The starting design was a nanobody, a single antibody domain of 122 residues, modelled against a dodecin domain-containing protein from Gammaproteobacteria. Everything reported here, structures and binding outcomes alike, is a computed estimate that only experiment could confirm. Residues are numbered sequentially along each chain shown.

Target sequence: MNCIYDPRGERIAMTVSSVSTLTASSPESWQDALVRGVARARKTLRGIHRVEVIAERALVERGEIKNYEVELKIIFSLDD
Starting binder sequence: QVQLQESGGGLVQPGGSLTLSCAASGYTFSEYDNGWFRQAPGKENEGVAAIDPFGEGPTYADSVKGRFTISRDNAKDTVYLRMNSLKPEDTAIYYCASWKVIIDEGKVTSYWGQGTQVTVSS

This is the structural model for those sequences.
Amino acid sequence: MNCIYDPRGERIAMTVSSVSTLTASSPESWQDALVRGVARARKTLRGIHRVEVIAERALVERGEIKNYEVELKIIFSLDD
Amino acid sequence: QVQLQESGGGLVQPGGSLTLSCAASGYTFSEYDNGWFRQAPGKENEGVAAIDPFGEGPTYADSVKGRFTISRDNAKDTVYLRMNSLKPEDTAIYYCASWKVIIDEGKVTSYWGQGTQVTVSS
Repeated sequence: MNCIYDPRGERIAMTVSSVSTLTASSPESWQDALVRGVARARKTLRGIHRVEVIAERALVERGEIKNYEVELKIIFSLDD
Repeated sequence: QVQLQESGGGLVQPGGSLTLSCAASGYTFSEYDNGWFRQAPGKENEGVAAIDPFGEGPTYADSVKGRFTISRDNAKDTVYLRMNSLKPEDTAIYYCASWKVIIDEGKVTSYWGQGTQVTVSS
């Protein structure tokens, strides 16, 4: 359960919207990279209600796309 | 090493205004959510306002909506709370906090200031 504790170790009784970023990748596509990124975030975050794509990037070697990257803004709720 | 320092508290009359500041150091402030929390005597800590690392999507407690505005300046590693139309029930110690959820670990790292007193009294 993701929550904020004050310095005395008491849980804060407030729901706050929180934002974390992550970078995910896929050899297949940016859409697949997005799906993989959200799946990774869901393993540890509750309350994800919005995802924004900050950037789509491709690694190119010898003129060929080798990897698709997304930078994601994960918007989720922290509460008790 | 890590430090959050609040300033701008004080005594003010009902209907008055104050702006709180929180200066951060010792960590990458621009990667963290930030917020203001308050505790009145005999009451639980309550969240007042929060703002994301991009300076977007601020959230407010219902009791302060329309009166308080949170903002941040990542170039100065500082978060602000502009408080207008202050009421006696806003009297509290106000704490600045930063937090970051480490997605792969599911952990919340947080830092807190020592607080600044705001007293609203006629």

In the starting model, the third binding loop did much of the work. Binder Trp99 packed on the target's Ile4, Val16 and Leu78. Val101 paired backbone to backbone with the target's Ser20 and packed on Leu45 and Phe76. Ile103 sat among the target's Ser20, Leu22, Ala41 and Leu45, with its backbone hydrogen-bonded to Thr44, and binder Asp104 formed a salt bridge with the target's Arg40. The second loop lay over a target strand, with binder Phe54 on Val19, Thr21 and Lys73. From the first loop, binder Asp33 reached the target's Ser18 and Val19. The surface was therefore mixed: greasy patches, strand edges, and several positive charges.

The first mutation was aspartate 33 to arginine, in the first loop. Asp33 hydrogen-bonded to the target's Ser18 and to the backbone of Val19. The mutant came out behind in the prediction, so the template was unchanged. The model placed the new side chain too uncertainly to read its contacts. A likely reason is that a long, positive arginine was a poor stand-in for a short, negative aspartate.

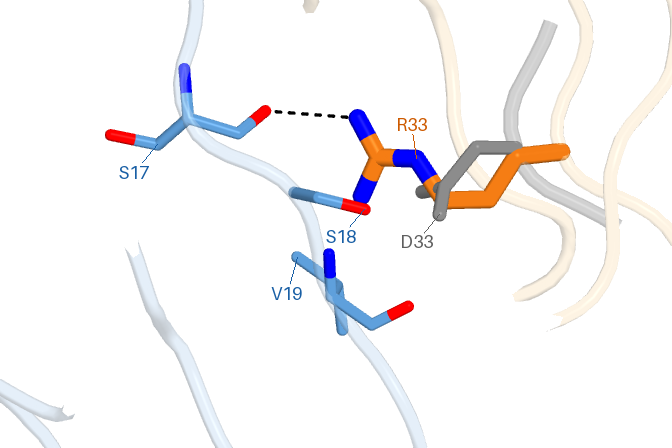
Aspartate 33 to arginine, with the old side chain in gray, the new one in orange, and the target's Ser17, Ser18 and Val19 in blue. In every panel, a dashed line is a polar contact in that particular model; the description keeps to bonds found in a majority of the models.

Next came phenylalanine 54 to histidine, in the second loop, where the aromatic ring packed on the target's Val19, Thr21 and Lys73. This mutation was predicted to be harmful and was not kept. No dependable position emerged for His54. Histidine is more polar than phenylalanine, which may have suited the contact with valine less well.

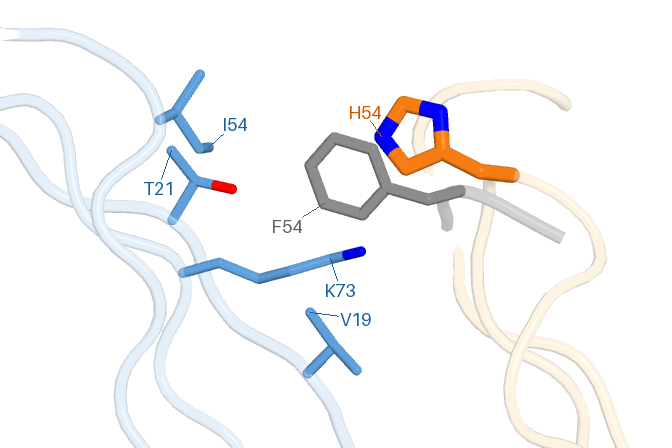
Phenylalanine 54 to histidine, near the target's Val19, Thr21 and Lys73.

In the third loop, isoleucine 103 was changed to histidine. Ile103 packed on the target's Ser20, Leu22, Ala41 and Leu45, while its backbone bonded to Thr44. The mutant fell behind the template in the prediction and was dropped. His103 could not be placed reliably, and a polar ring probably fitted this largely greasy setting less well than isoleucine.

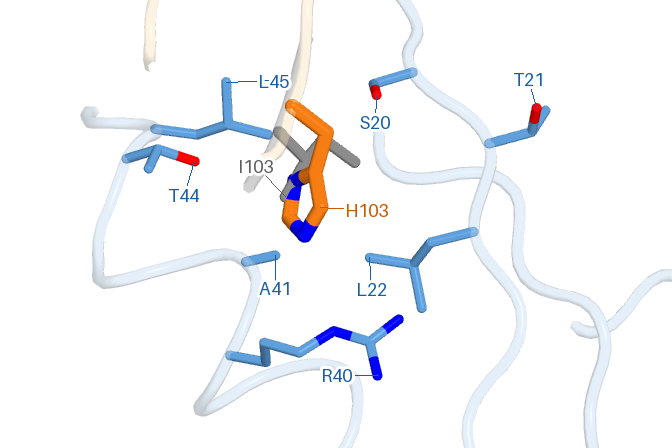
Isoleucine 103 to histidine, near the target's Leu22, Ala41, Thr44 and Leu45.

The next mutant combined phenylalanine 54 to tyrosine, isoleucine 103 to valine and glycine 106 to isoleucine. The first two positions kept the contacts already described, and Gly106 hydrogen-bonded through its backbone to the target's Asn2. Together the three came out behind, and none was carried forward. None of the new side chains had a trustworthy placement, so the loss cannot be assigned to any one of them.

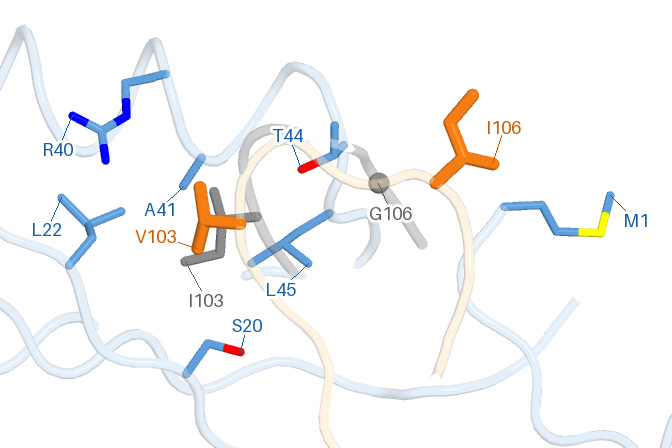
Isoleucine 103 to valine and glycine 106 to isoleucine, near the target's Met1, Leu22, Ala41, Thr44 and Leu45.

Attention then moved to glycine 57 to phenylalanine, in the second loop. Gly57 had no steady contact with the target. This mutant came out ahead in the prediction and became the new template. Phe57 packed on the target's Ser17, Val19 and Ile75, and binder Ile103 gained contact with Ile74. Some hydrogen bonds were lost elsewhere, including the one from binder Asp33 to the Val19 backbone. The new greasy contact probably outweighed them.

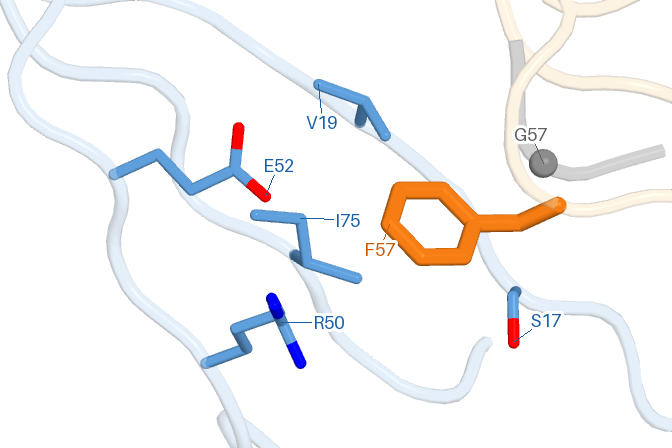
Glycine 57 to phenylalanine, near the target's Ser17, Val19 and Ile75.

On this template, aspartate 33 was changed to asparagine. Asp33 was now hydrogen-bonded to and packed on the target's Ser18. The prediction put the mutant behind, and Asp33 stayed. Asn33 still packed on Ser18 and bonded to the Val19 backbone, but lost its hydrogen bond to Ser18. Losing the negative charge may have mattered, although the mutant also gained contacts elsewhere.

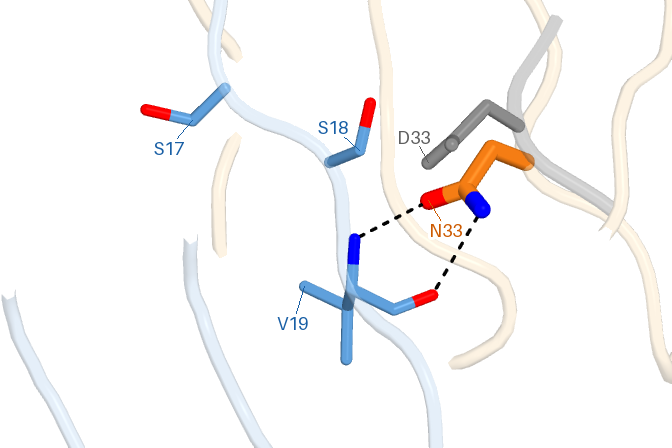
Aspartate 33 to asparagine, near the target's Ser17, Ser18 and Val19.

Two mutations followed together: threonine 59 to tyrosine and isoleucine 103 to asparagine. Thr59 packed on the target's Val16, and Ile103 held its greasy site and its backbone bond to Thr44. The pair came out far behind, and the template stood. Neither new residue was confidently positioned. Polar asparagine was probably unwelcome among leucines and alanine, but the bulkier Tyr59 may have contributed.

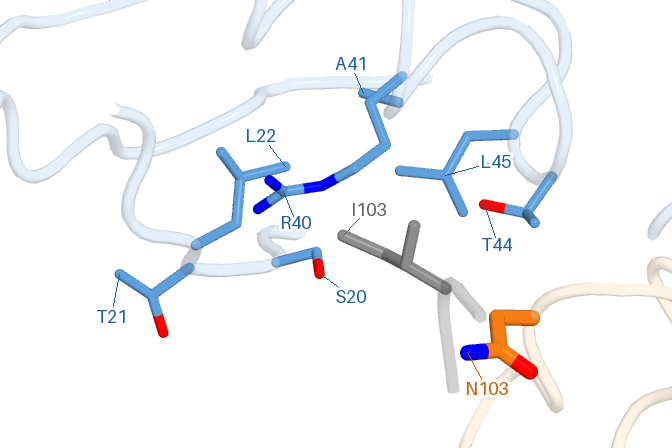
Isoleucine 103 to asparagine, near the target's Leu22, Ala41, Thr44 and Leu45.

Phenylalanine 57 to asparagine was then paired with glycine 106 to serine. Phe57 lay on the target's Ser17, Val19 and Ile75, while Gly106 made only marginal contact with Thr44. This mutant was predicted to be worse, and both residues were retained. Asn57 hydrogen-bonded to the target's Arg50 and Ser106 packed on Thr44, while binder Ile103 lost Ile74. Giving up the greasy ring is a plausible cause, though the two changes were not separated.

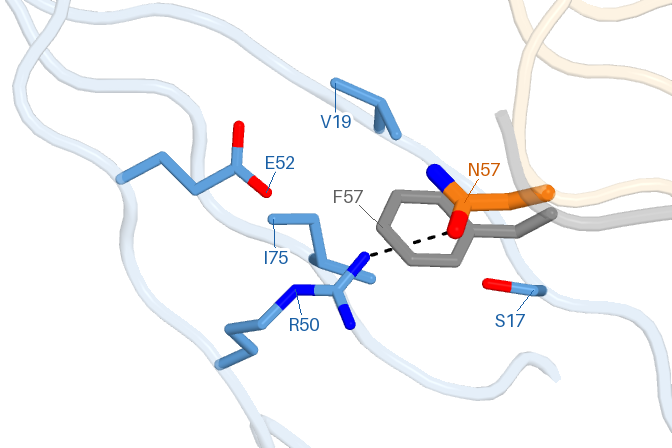
Phenylalanine 57 to asparagine, near the target's Ser17, Val19, Arg50 and Ile75.

Threonine 59 to serine was tried alone, at the residue packing on the target's Val16. It was predicted to be harmless, with no real change, and the template kept its threonine. Ser59 hydrogen-bonded to the backbone of the target's Ser17 in place of the Val16 contact, a trade that seems to have roughly balanced.

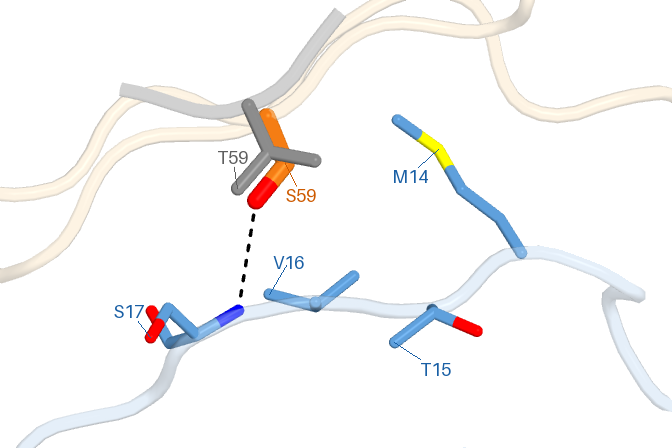
Threonine 59 to serine, near the target's Met14, Val16 and Ser17.

The next pair was isoleucine 102 to glutamine and valine 108 to isoleucine, both in the third loop. Ile102 had no steady target contact, and Val108 packed on the target's Asn2. The double mutant came out ahead and became the template. Ile108 now packed on Cys3, Gln102 still made no steady contact, and binder Thr59 added Met14. These small shifts do not clearly explain the gain, nor show which mutation brought it.

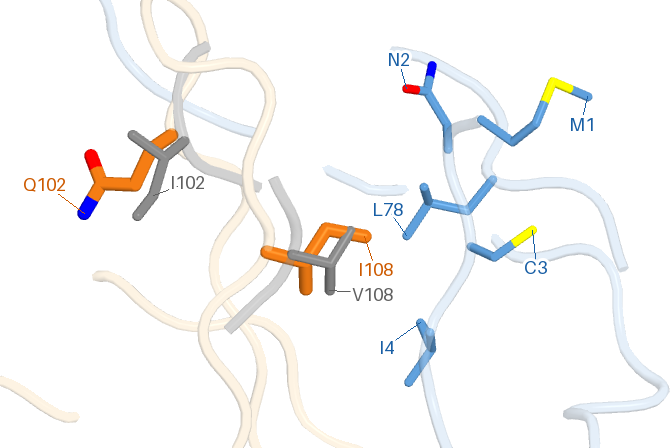
Isoleucine 102 to glutamine and valine 108 to isoleucine, near the target's Asn2, Cys3 and Ile4.

Aspartate 33 to alanine was then combined with glutamate 56 to aspartate. Asp33 hydrogen-bonded to the target's Ser18 and the Val19 backbone; Glu56 formed a salt bridge with Lys73, although the target's Glu52 lay close by. The combination was predicted to be harmful and was set aside. Ala33 kept only packing on Ser18, and Asp56 switched its salt bridge to Arg50. Alanine cannot replace aspartate's side-chain hydrogen bonds, which may account for part of the loss.

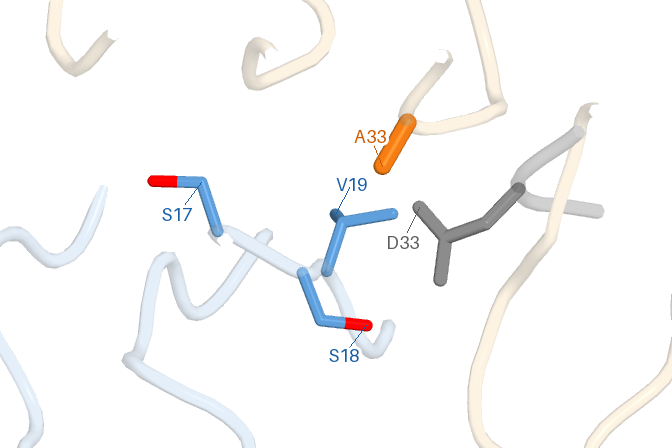
Aspartate 33 to alanine, near the target's Ser17, Ser18 and Val19.

Three mutations came next: proline 58 to isoleucine, threonine 59 to serine and glycine 106 to arginine. Pro58 had no steady target contact, Thr59 packed on the target's Met14 and Val16, and Gly106 only grazed Thr44. The triple mutant came out ahead, and all three changes entered the template. The whole pose shifted. Ser59 bonded to the backbone of Ser17 and packed on it, Phe57 added Ser18, and binder Asp33 lost its Ser18 contacts. Arg106 packed on the target's Lys43 despite their like charges. Ile58 still had no steady contact, and the gain cannot be divided among the three.

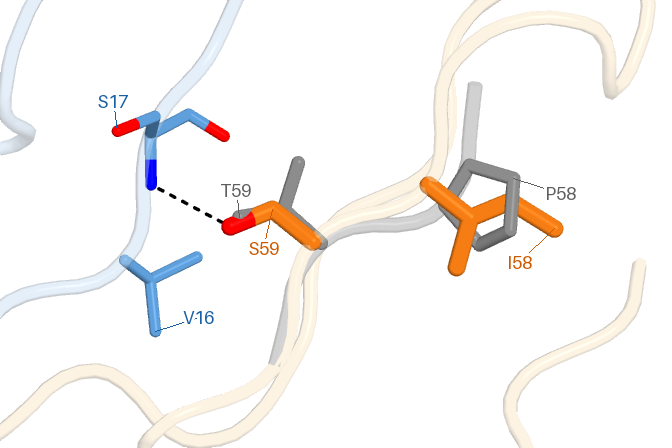
Proline 58 to isoleucine and threonine 59 to serine, near the target's Val16 and Ser17, with the old binder laid onto the new pose.

Phenylalanine 57 to asparagine, valine 101 to leucine and isoleucine 103 to alanine were then made together. Phe57 packed on the target's Ser17, Ser18, Val19 and Ile75; Val101 on Ser20 and Leu45; and Ile103 on Leu22, Ala41 and Leu45. The mutant was predicted to be far worse, and the template held. None of the replacements could be placed with confidence. Two greasy side chains had been made polar or much smaller, a likely but unproven cause.

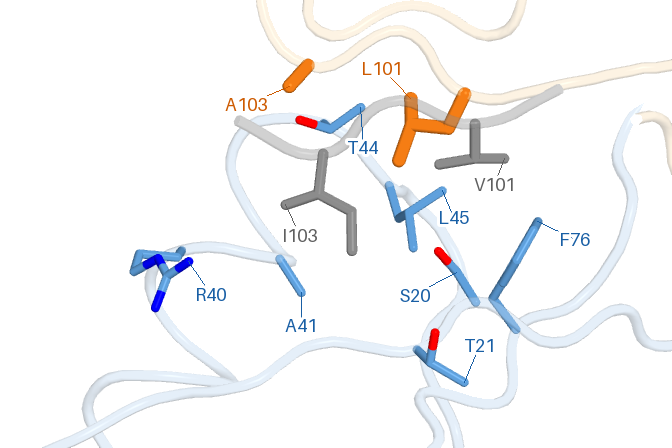
Valine 101 to leucine and isoleucine 103 to alanine, near the target's Ser20, Ala41, Leu45 and Phe76, with the mutant laid onto the earlier pose.

Another triple mutant joined phenylalanine 57 to serine, aspartate 104 to glutamate and arginine 106 back to glycine. Phe57 covered its four target residues, Asp104 held the salt bridge with the target's Arg40, and Arg106 packed on Lys43. It came out far behind and was rejected. The pose shifted again, and Ser57 made only slight contact with Ser17 and Ile75. Glu104 kept the salt bridge, so the loss of bulk at positions 57 and 106 is the more visible change.

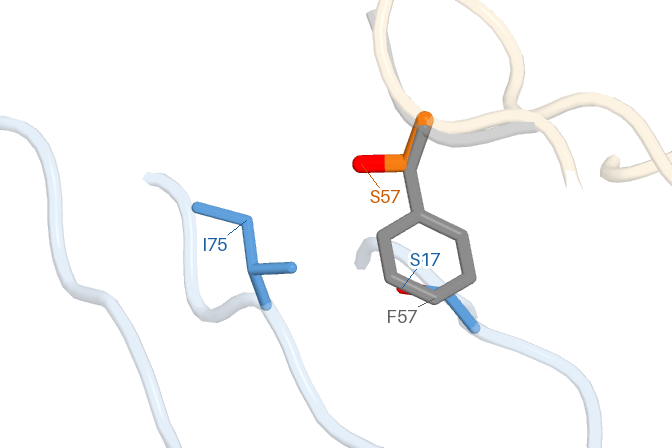
Phenylalanine 57 to serine, near the target's Ser17 and Ile75, with the old binder laid onto the new pose.

Valine 101 to isoleucine was a single mutation at the residue packing on the target's Ser20 and Leu45. It was predicted to be harmful, so Val101 remained. Ile101 kept both contacts and even added Phe76. The contacts do not explain the result; the extra bulk may have carried a cost they do not show.

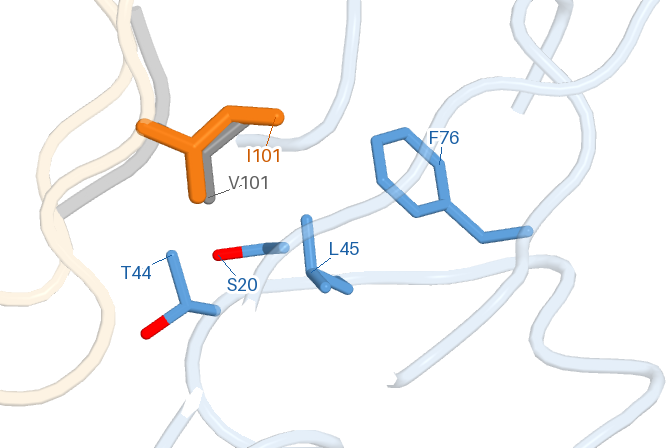
Valine 101 to isoleucine, near the target's Ser20, Thr44, Leu45 and Phe76, with the old binder laid onto the new pose.

Phenylalanine 57 to serine returned, now with isoleucine 103 to alanine and aspartate 104 to glutamate. These residues supplied the greasy contacts on both sides of the site and the salt bridge to the target's Arg40. The mutant came out far behind, leaving the template as it was. No new side chain had a credible position. Shrinking two greasy residues at once probably hurt, but the share due to Glu104 is unknown.

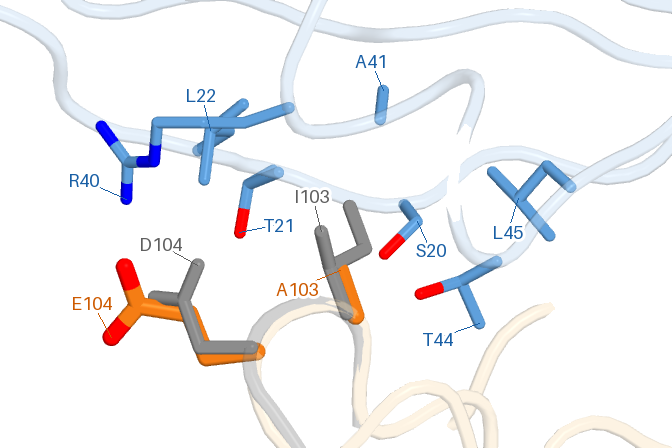
Isoleucine 103 to alanine and aspartate 104 to glutamate, near the target's Arg40, Ala41, Thr44 and Leu45, with the mutant laid onto the earlier pose.

Finally, valine 101 to glutamine, glutamine 102 to histidine and isoleucine 103 to histidine changed three neighbours. Val101 and Ile103 made the greasy contacts already described, and Gln102 only brushed the target's Thr44. The prediction was far worse, and nothing was carried forward. The new side chains were not reliably placed. Polar groups at 101 and 103 probably suited the nearby leucines poorly.

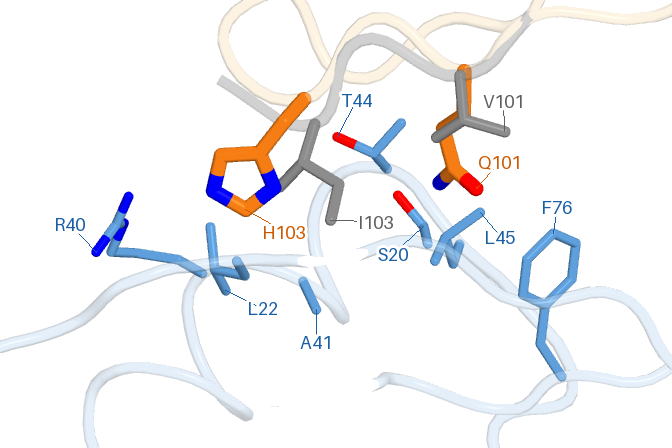
Valine 101 to glutamine and isoleucine 103 to histidine, near the target's Ser20, Leu22, Ala41 and Leu45, with the mutant laid onto the earlier pose.

The best design was therefore the template carrying phenylalanine 57, isoleucine 58, serine 59, glutamine 102, arginine 106 and isoleucine 108. It was predicted to bind far better than the starting design, with moderate confidence in its modelled interface.

Best binder sequence: QVQLQESGGGLVQPGGSLTLSCAASGYTFSEYDNGWFRQAPGKENEGVAAIDPFGEFISYADSVKGRFTISRDNAKDTVYLRMNSLKPEDTAIYYCASWKVQIDERKITSYWGQGTQVTVSS

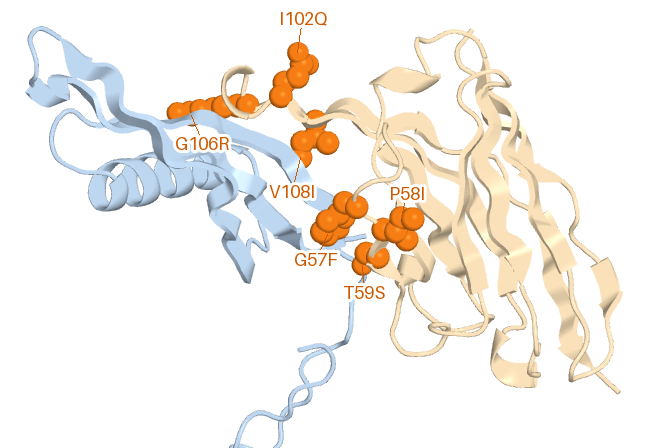
The whole complex, with the target in pale blue, the binder in pale orange, and side chains that differ from the start as orange spheres.

What the predictions favor for this target is a binder with greasy side chains at a few key places. Position 57 has the clearest support: phenylalanine helped on its own, covering the target's Ser17, Val19 and Ile75, and every mutant that replaced it with asparagine or serine came out behind, though always alongside other changes. Position 103 favors isoleucine, set against the target's Leu22, Ala41 and Leu45. Histidine was worse by itself, and valine, asparagine and alanine appeared only in losing combinations. Position 101 favors valine: isoleucine alone was worse, so more bulk is not automatically better.

Polar and charged groups have narrower roles. Asp104 faces the target's Arg40, and glutamate there was never tested alone. Serine or threonine suits position 59, while tyrosine appeared only in a losing pair. At 106, arginine belonged to a winning combination, yet it sits near the like-charged Lys43, so its own value is uncertain. The same caution covers the changes at 58, 102 and 108. Asp33 outperformed arginine and asparagine in earlier poses, but is no longer among the main contacts in the best model. Phe54 was likewise favored over histidine early on, and also drops out of that list. The main things to avoid are polar or shrunken side chains at 57 and 103, and added bulk at 101.